The target is a response regulatory domain-containing protein from Ponticaulis: MTGPFSGHALLVEDNTIIALDVADMLESMGAAQVHVANNCDEAMDILNNHPIAYAVVDVMLDGQTCEPVALSLSQQAIPFIYASGMNELQASLPEAPNVTKPYSPDALLSALENSIRRGWDLKPA

The starting binder is a nanobody of 115 residues: QVQLQESGGGLVQPGGSLRLSCAASGSVSGILLTGWYRQPPGKQREWVATITKSGILFYADSVKGRFAISRDNAKNTVYLQMNDLKPEDTAVYYCNAVQRYKQSWGQGTQVTVSS

Co-folded model of the target and the binder:
């Protein structure tokens, strides 16, 4: 089935419990497959080898910023959001909607719909 | 648990209109997305339209400009206004609600567009 949240999702998250939780939510929203990356190298590998339709990215992995994933998503015009802790986003990162941890399903959805809507060029009803 | 009940299906001539309703009951406070899907005869279920919790609307290309999804939060009901119906719109229409961790589906309502 297709839909606005369909296709392959990339989830970059080093906390396994959080990753499983968010992956289940994305599948419920219509993702055909959720690719979970626990580190930056794995995230880049997934992004290079799978047709990613949108992403949720915690750029702070093991205390380091995973800037290459955000840059690649931006350069490929793949809709994405940041999922970050307080004060973790650096000015050098590409512009994208952000949800601050800990976040609710409502906050995650709102950020994702804003990112995806920009690509659809639709007006609010 | 969320229970969904579709209504408003029926037989209509090409060019006609129908309005489908999807009434939600039960644990409705957690609904993030509500949408309509359809299953044409002998085909796989396909997405039609979605309304998000914040009110953003998405449509499949095949129905843009002809169908309109809307919501009445006071009644926990989502509607699909279908205009300029074509034989290709013949299908069982299903309401779908997405919550954290699960989806809920209605039983479906038949729409038949026949000349």
């Amino acid at each position: 089935m297709t839909g606005p949240f369909s296709g392959h999702a990339l989830l970059v998250e080093d906390n396994t419990i959080i990753a499983l939780d968010v992956a289940d939510m994305l599948e419920s929203m219509g993702a055909a497959q959720v690719h979970v990356a626990n580190n930056c190298d794995e995230a880049m590998d997934i992004l290079n080898n799978h047709p990613i339709a949108y992403a949720v990215v915690d750029v702070m992995l093991d205390g380091q910023t995973c800037e290459p994933v955000a840059l690649s998503l931006s350069q490929q015009a793949i809709p994405f959001i940041y999922a970050s802790g307080m004060n973790e986003l650096q000015a050098s990162l590409p512009e994208a909607p952000n949800v601050t941890k800990p976040y609710s399903p409502d906050a995650l959805l709102s950020a994702l719909e804003n990112s995806i809507r920009r690509g659809w060029d639709l007006k609010p009803a | 648990q969320v229970q969904l009940q579709e209504s408003g299906g029926g037989l209509v001539q090409p060019g006609g209109s129908l309005r489908l309703s999807c009434a939600a009951s039960g644990s409705v406070s957690g609904i993030l997305l509500t949408g309509w899907y359809r299953q044409p005869p002998g085909k796989q279920r396909e997405w039609v339209a979605t309304i998000t919790k914040s009110g953003i609307l998405f449509y499949a290309d095949s129905v843009k400009g002809r169908f309109a999804i809307s919501r009445d939060n006071a009644k926990n009901t989502v509607y699909l206004q279908m205009n300029d119906l074509k034989p290709e719109d013949t299908a069982v229409y299903y309401c779908n609600a997405v919550q954290r961790y699960k989806q809920s589906w209605g039983q479906g309502t038949q729409v038949t567009v026949s000349s």

The site spans two helical stretches of the target, Asp21 to Met29 and Pro105 to Trp120, along with its N-terminal loop. The nanobody's CDR3 loop lies against the first stretch, CDR2 against the second, and CDR1 between them. Numbering is sequential along each chain and follows no antibody scheme.

All structures here are predicted, and every verdict on binding is computed from them rather than measured. Each step mutates the parent sequence, meaning the best design so far.

The first step combines four binder mutations: Thr50 to Asn, Phe58 to Leu, Tyr59 to His and Tyr101 to Lys. Thr50 rests on the target's Pro4, Phe58 on Pro4, Ile116 and Trp120, and Tyr59 grazes Trp120, while Tyr101 hydrogen-bonds to Asp21 and touches Asp24. Against the parent sequence, predicted binding is worse. The variant has no reliable placement, so the loss cannot be traced to any one contact.

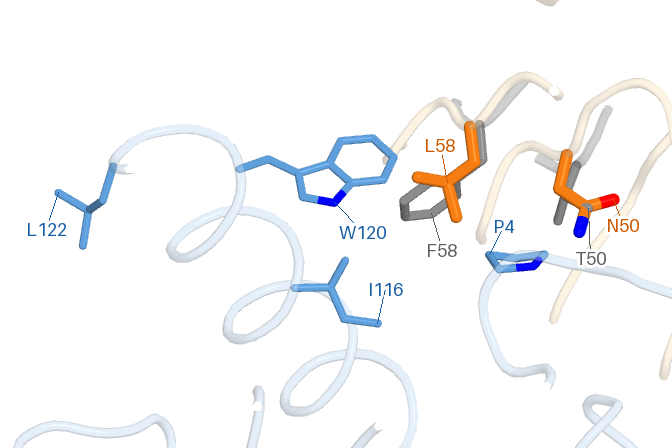
Phe58 to Leu and Thr50 to Asn, with old side chains gray, new ones orange, and target residues including Pro4, Ile116 and Trp120 blue. Here and below, any dashes link polar atoms that lie close in one sampled model; the description keeps to bonds found in a majority of the models.

Next comes Thr52 to Ile, in CDR2, where the threonine hydrogen-bonds to the target's Glu113. The computed call on binding is unfavorable, and the modelled complex is uncertain. Isoleucine keeps threonine's branched shape but lacks its hydroxyl, which suggests that the hydrogen bond matters.

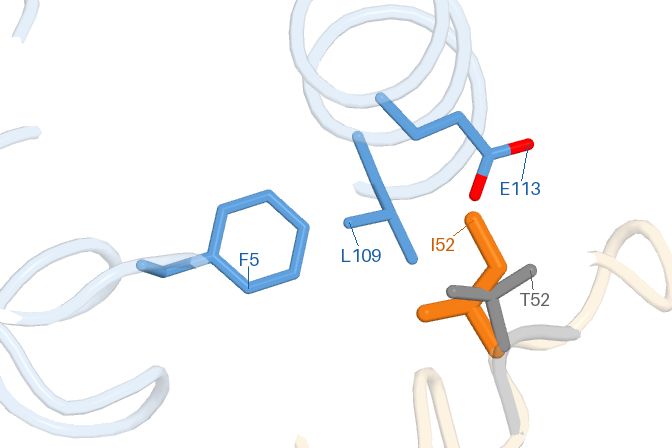
Thr52 to Ile, overlaid on the parent's pose, near target Phe5, Leu109 and Glu113.

Thr50 to Val, Tyr59 to Phe, Arg100 to Asp and Tyr101 to Phe arrive together. The first two positions touch the target's Pro4 and Trp120 respectively, while Arg100 forms a salt bridge and Tyr101 a hydrogen bond with its Asp21. Predicted binding worsens, with no dependable pose. Trading Asp21's partners for a like charge and a nonpolar ring is a plausible cause, though no mutation is isolated.

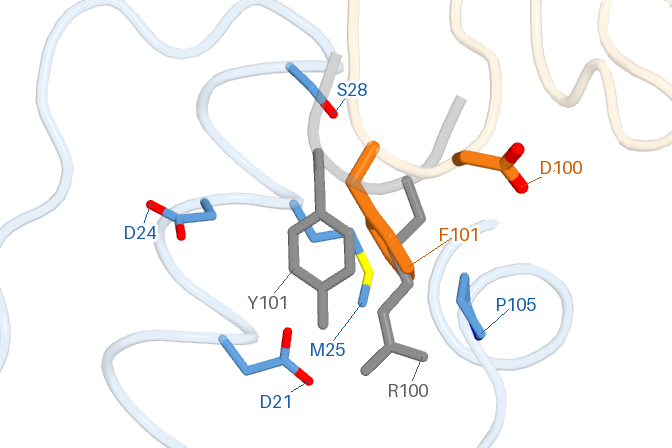
Tyr101 to Phe and Arg100 to Asp beside target Asp21, Asp24 and Pro105.

Val98 to Ala shortens a CDR3 side chain that sits against the target's Ser28 and Met29. Predicted affinity is greatly improved, and this becomes the parent sequence. Alanine only brushes those residues, but the backbone of the binder's Gln99 gains a hydrogen bond to Ser28. Less bulk probably lets the loop settle against the helix.

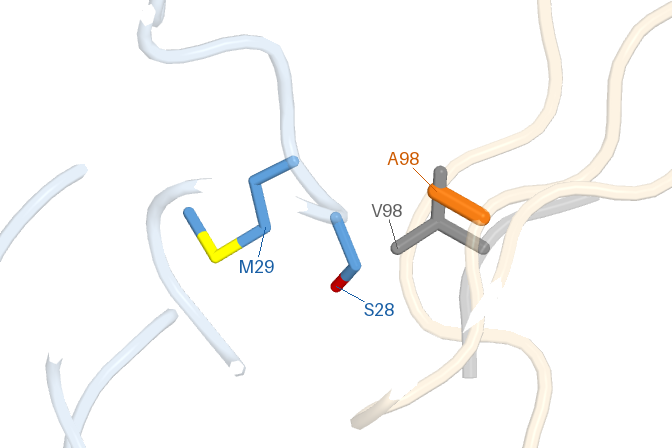
Val98 to Ala facing target Ser28 and Met29.

Arg100 to Met replaces the CDR3 residue that pairs with the target's Asp21 and leans on Met25 and Pro105. Compared with the parent, modelled binding is better, and the mutation is kept. Methionine gives up the salt bridge but touches the same residues, and its backbone hydrogen-bonds to that of Met25. A flexible, nonpolar chain seems to suit this partly hydrophobic patch.

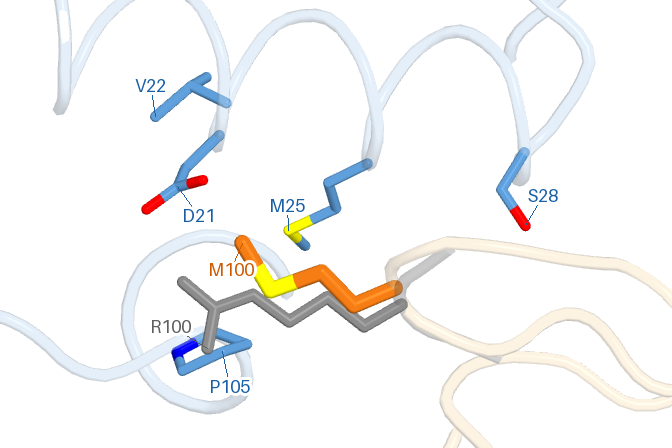
Arg100 to Met among target Asp21, Met25 and Pro105.

Thr52 to Asp changes the binder's hydrogen-bond partner for the target's Glu113. The prediction for binding is strongly unfavorable, and no trustworthy arrangement emerges. Like isoleucine, aspartate lacks the hydroxyl, and it would also bring a negative charge up against the glutamate.

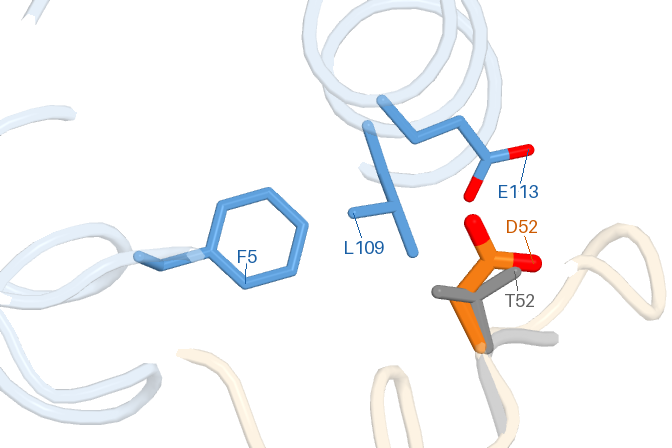
Thr52 to Asp, overlaid on the parent's pose, near target Phe5, Leu109 and Glu113.

The next step makes Leu32 to Glu, Lys53 to Tyr, Phe58 to Trp and Tyr101 to Lys. Leu32 lies against the target's Met25, Pro105 and Leu109, and Lys53 forms a salt bridge with Asp106. Phe58 nestles among Pro4, Ile116, Arg117 and Trp120, and Tyr101 bonds to Asp21. Expected binding falls sharply, leaving the pose unresolved. A charge in Leu32's nonpolar surroundings could be costly, but any of the four may contribute.

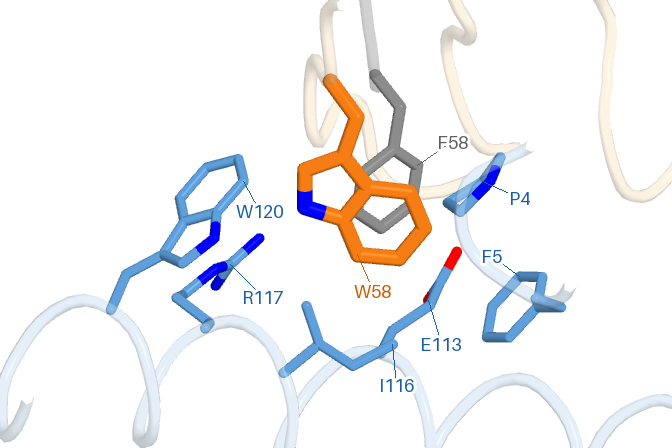
Phe58 to Trp among target Pro4, Ile116, Arg117 and Trp120.

Lys53 to Tyr now comes alone, at the CDR2 salt bridge to the target's Asp106. Predicted affinity is reduced. Tyrosine still touches Asp106 without pairing with its charge, and the binder's Thr50 loses contact with the target's Pro4. The positive charge appears to be useful here.

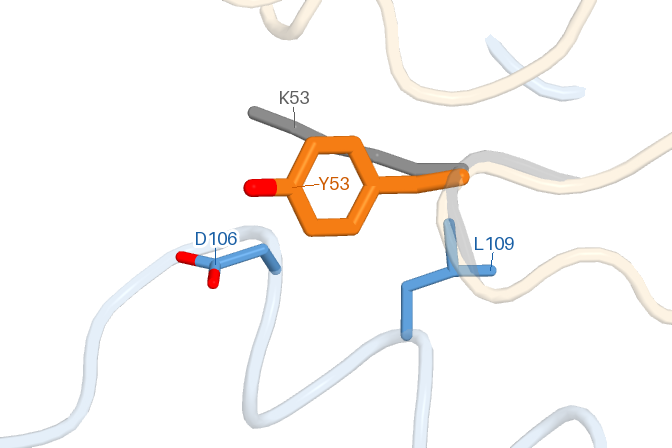
Lys53 to Tyr beside target Asp106 and Leu109.

Gln103 to Tyr alters a CDR3 residue that rests on the target's Ser28 and hydrogen-bonds to its backbone. Relative to the parent, computed binding is far worse. The binder cannot be placed with confidence, perhaps because a rigid ring cannot reproduce glutamine's bond in the same space.

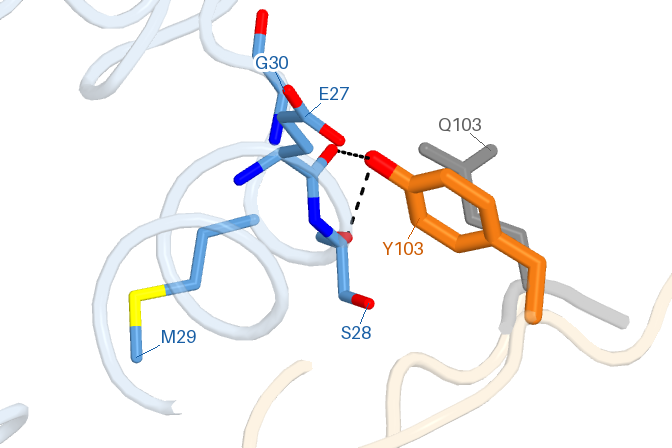
Gln103 to Tyr near target Glu27, Ser28, Met29 and Gly30.

Met100 to Phe puts a ring where the binder's methionine meets the target's Asp21, Met25 and Pro105. The modelled effect on binding is very unfavorable. Phenylalanine reaches the same residues, but its backbone bonds to Ser28 instead of Met25. The stiffer, wider side chain may shift the loop, so hydrophobicity alone seems insufficient.

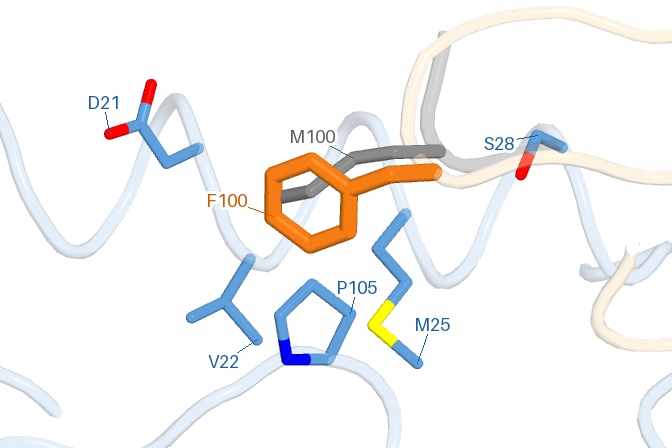
Met100 to Phe among target Asp21, Met25, Ser28 and Pro105.

Thr50 to Met lengthens the CDR2 side chain lying on the target's Pro4. Binding is predicted to weaken. Methionine reaches Phe5 as well as Pro4, and the backbone of the binder's Met100 gains a hydrogen bond to the target's Ser28. These added contacts do not explain the loss.

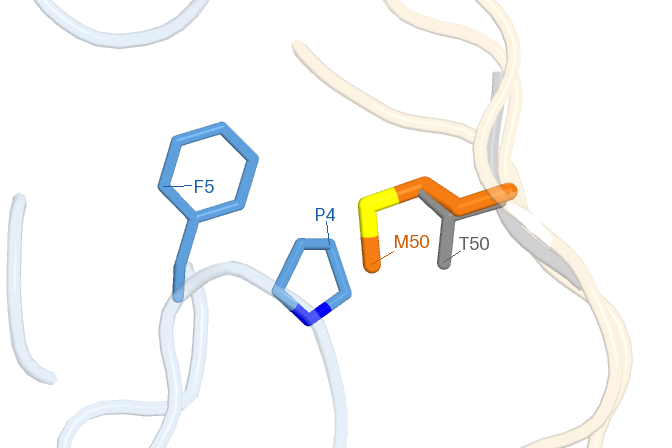
Thr50 to Met beside target Pro4 and Phe5.

Lys53 to Asn, Ile56 to Asn, Ala98 to Val and Lys102 to Ser make up the next step. Lys53 pairs with the target's Asp106, Ile56 lies along Glu113 and Arg117, Ala98 skims Ser28 and Met29, and Lys102 bonds to Ser28 through its backbone. Expected affinity is greatly reduced, with no convincing pose. Removing the salt bridge and restoring valine both go against earlier results, though their shares here are unknown.

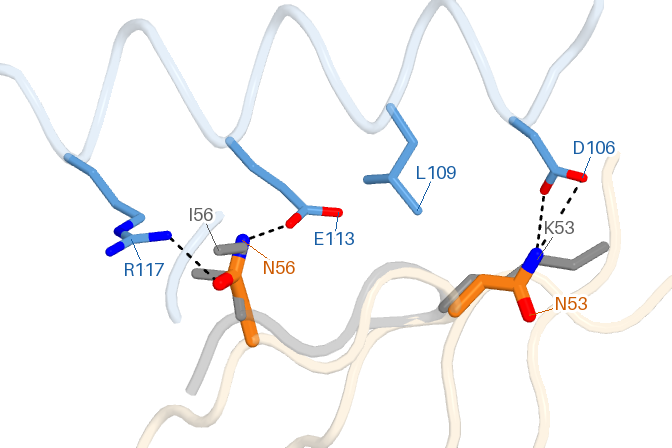
Ile56 to Asn and Lys53 to Asn near target Asp106, Glu113 and Arg117.

Gln99 to Glu adds a charge to a CDR3 residue whose backbone hydrogen-bonds to the target's Ser28. Set against the parent, predicted binding is better, so Glu99 is carried forward. The same backbone bond remains, and the contacts offer no reason for the gain.

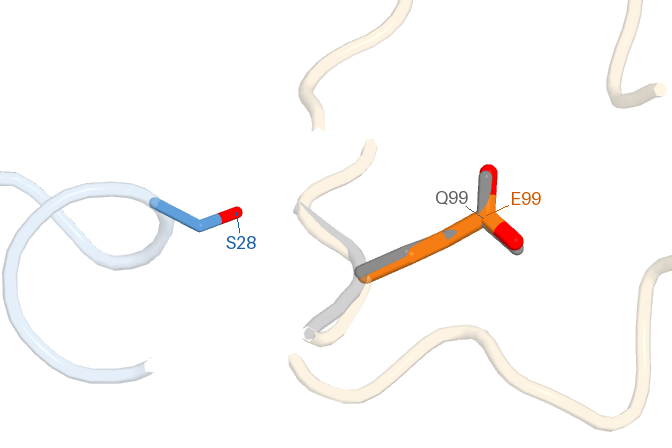
Gln99 to Glu next to target Ser28.

Thr50 to Asn is now made by itself, at a position that only grazes the target's Pro4 in this parent. The computed verdict on binding is strongly unfavorable. Asparagine touches Pro4 just as lightly, while the binder's Leu33 loses contact with the target's Leu109. Threonine may help to position neighboring parts of the binder.

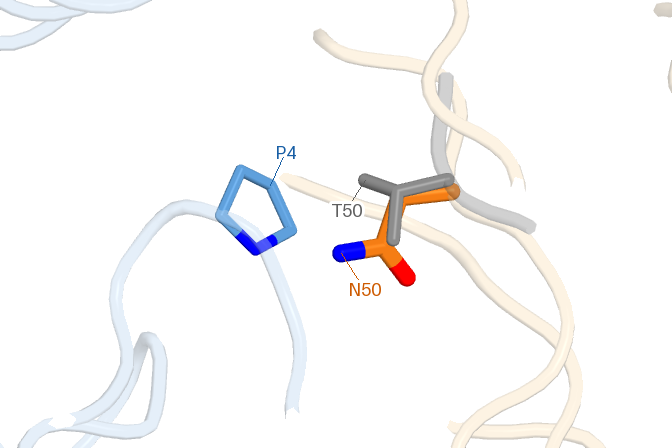
Thr50 to Asn next to target Pro4.

Leu32 to Val trims the CDR1 side chain that spans the target's Met25, Pro105 and Leu109. Modelled binding worsens greatly, and the binder's position is uncertain. Valine is nonpolar too, so leucine's reach and shape are probably what count.

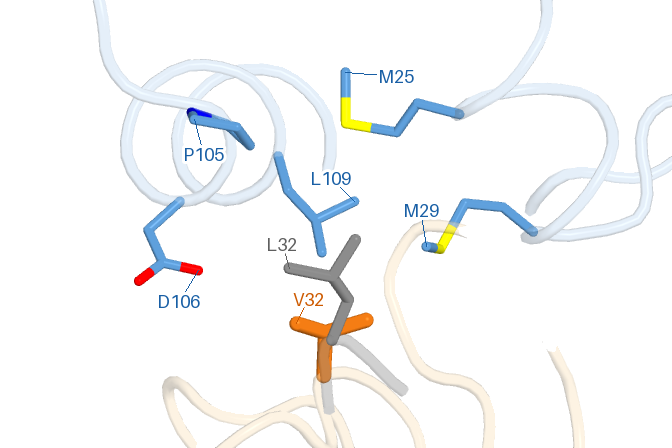
Leu32 to Val among target Met25, Pro105 and Leu109.

Another step combines Gly30 to Ser, Ser54 to Lys, Ile56 to Thr and Lys102 to Gly. The binder's Gly30 has no lasting contact with the target. Ser54 hydrogen-bonds to the target's Glu113, Ile56 lies along Glu113 and Arg117, and the Lys102 backbone bonds to Ser28. Predicted affinity is improved, and all four enter the parent sequence.

Lys54 hydrogen-bonds to the target's Ser110 and Asn114, Thr56 bonds to Glu113 while still touching Arg117, and the backbone of the binder's Leu57 gains a bond to Arg117. Ser30 makes no steady contact, and Gly102 keeps the backbone bond. The richer polar network around CDR2 is a likely explanation, but no single mutation can take the credit.

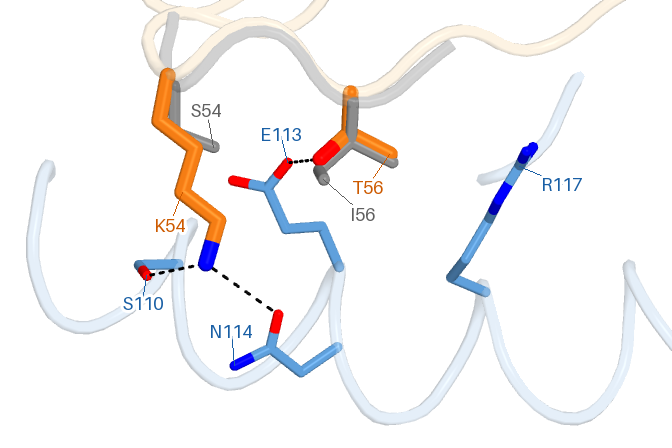
Ser54 to Lys and Ile56 to Thr beside target Ser110, Glu113, Asn114 and Arg117.

Thr50 to Ile places a larger, nonpolar branched residue where threonine lightly touches the target's Pro4. Versus the parent, computed binding is worse. Isoleucine sits more firmly on Pro4, but the binder's Phe58 loses contact with the target's Ile116. Again, replacing threonine may disturb the fit nearby.

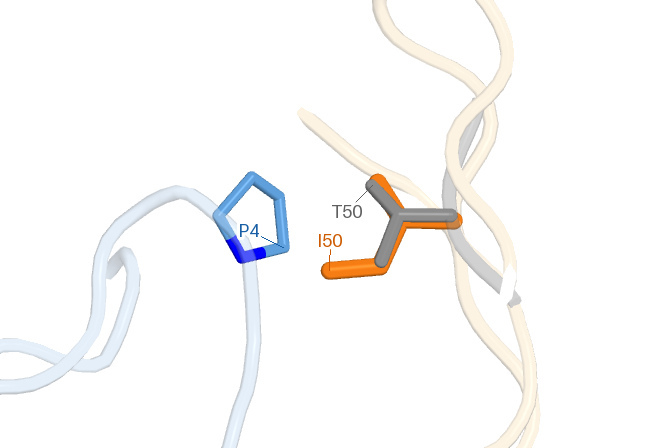
Thr50 to Ile next to target Pro4.

Leu33 to Phe, Lys54 to Gln, Phe58 to Leu and Gln103 to Ser come as a set. Leu33 contacts the target's Phe5, Met29 and Leu109, and Lys54 bonds to Ser110 and Asn114. Phe58 sits among Pro4, Ile116, Arg117 and Trp120, and Gln103 bonds to the Ser28 backbone. The predicted effect on binding is highly unfavorable, and no reliable complex results. Reshaping hydrophobic and polar contacts at once may be too disruptive, but the effects cannot be separated.

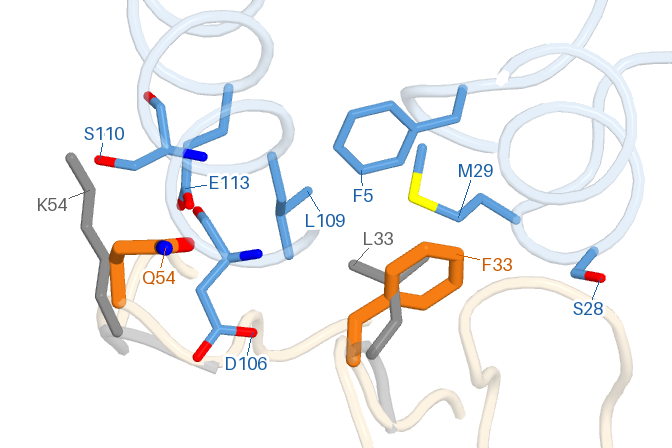
Leu33 to Phe and Lys54 to Gln, overlaid on the parent's pose, near target Phe5, Met29, Leu109 and Ser110.

The best design overall carries Gly30 to Ser, Ser54 to Lys, Ile56 to Thr, Val98 to Ala, Gln99 to Glu, Arg100 to Met and Lys102 to Gly. Its interface is modelled with confidence, and it is predicted to bind far better than the starting nanobody.

Its sequence is: QVQLQESGGGLVQPGGSLRLSCAASGSVSSILLTGWYRQPPGKQREWVATITKKGTLFYADSVKGRFAISRDNAKNTVYLQMNDLKPEDTAVYYCNAAEMYGQSWGQGTQVTVSS

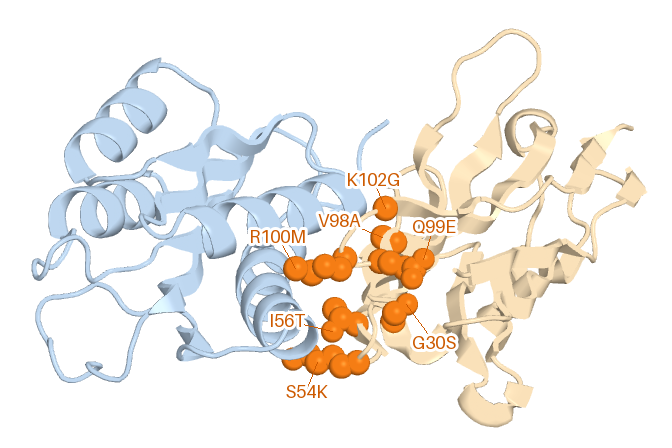
The whole final complex, with the target pale blue, the binder pale orange and side chains that differ from the start as orange spheres.

For this target, the predictions favor a closely fitted hydrophobic center. The binder's Leu32 and Leu33 cover the target's Phe5, Met25, Met29 and Leu109, while its Trp47 and Phe58 meet Pro4 and Trp120. Of these four binder positions only 32 is tested alone, and there leucine is much preferred to valine.

In CDR3, they favor a small residue at 98, glutamate at 99 and a flexible methionine at 100, with the loop's backbone hydrogen-bonding to the target's Met25 and Ser28. The binder's Tyr101 and Gln103 add bonds to Asp21 and the Ser28 backbone. In CDR2, they favor polar partners for the other helix: a positive charge at 53 for the target's Asp106, a hydroxyl at 52 for Glu113 and, on the evidence of a combined step, lysine at 54 with threonine at 56.

The predictions argue against aromatic rings at binder positions 53, 100 and 103, a nonpolar or acidic residue at 52, and replacing Thr50, even where the substitute touches more of the target.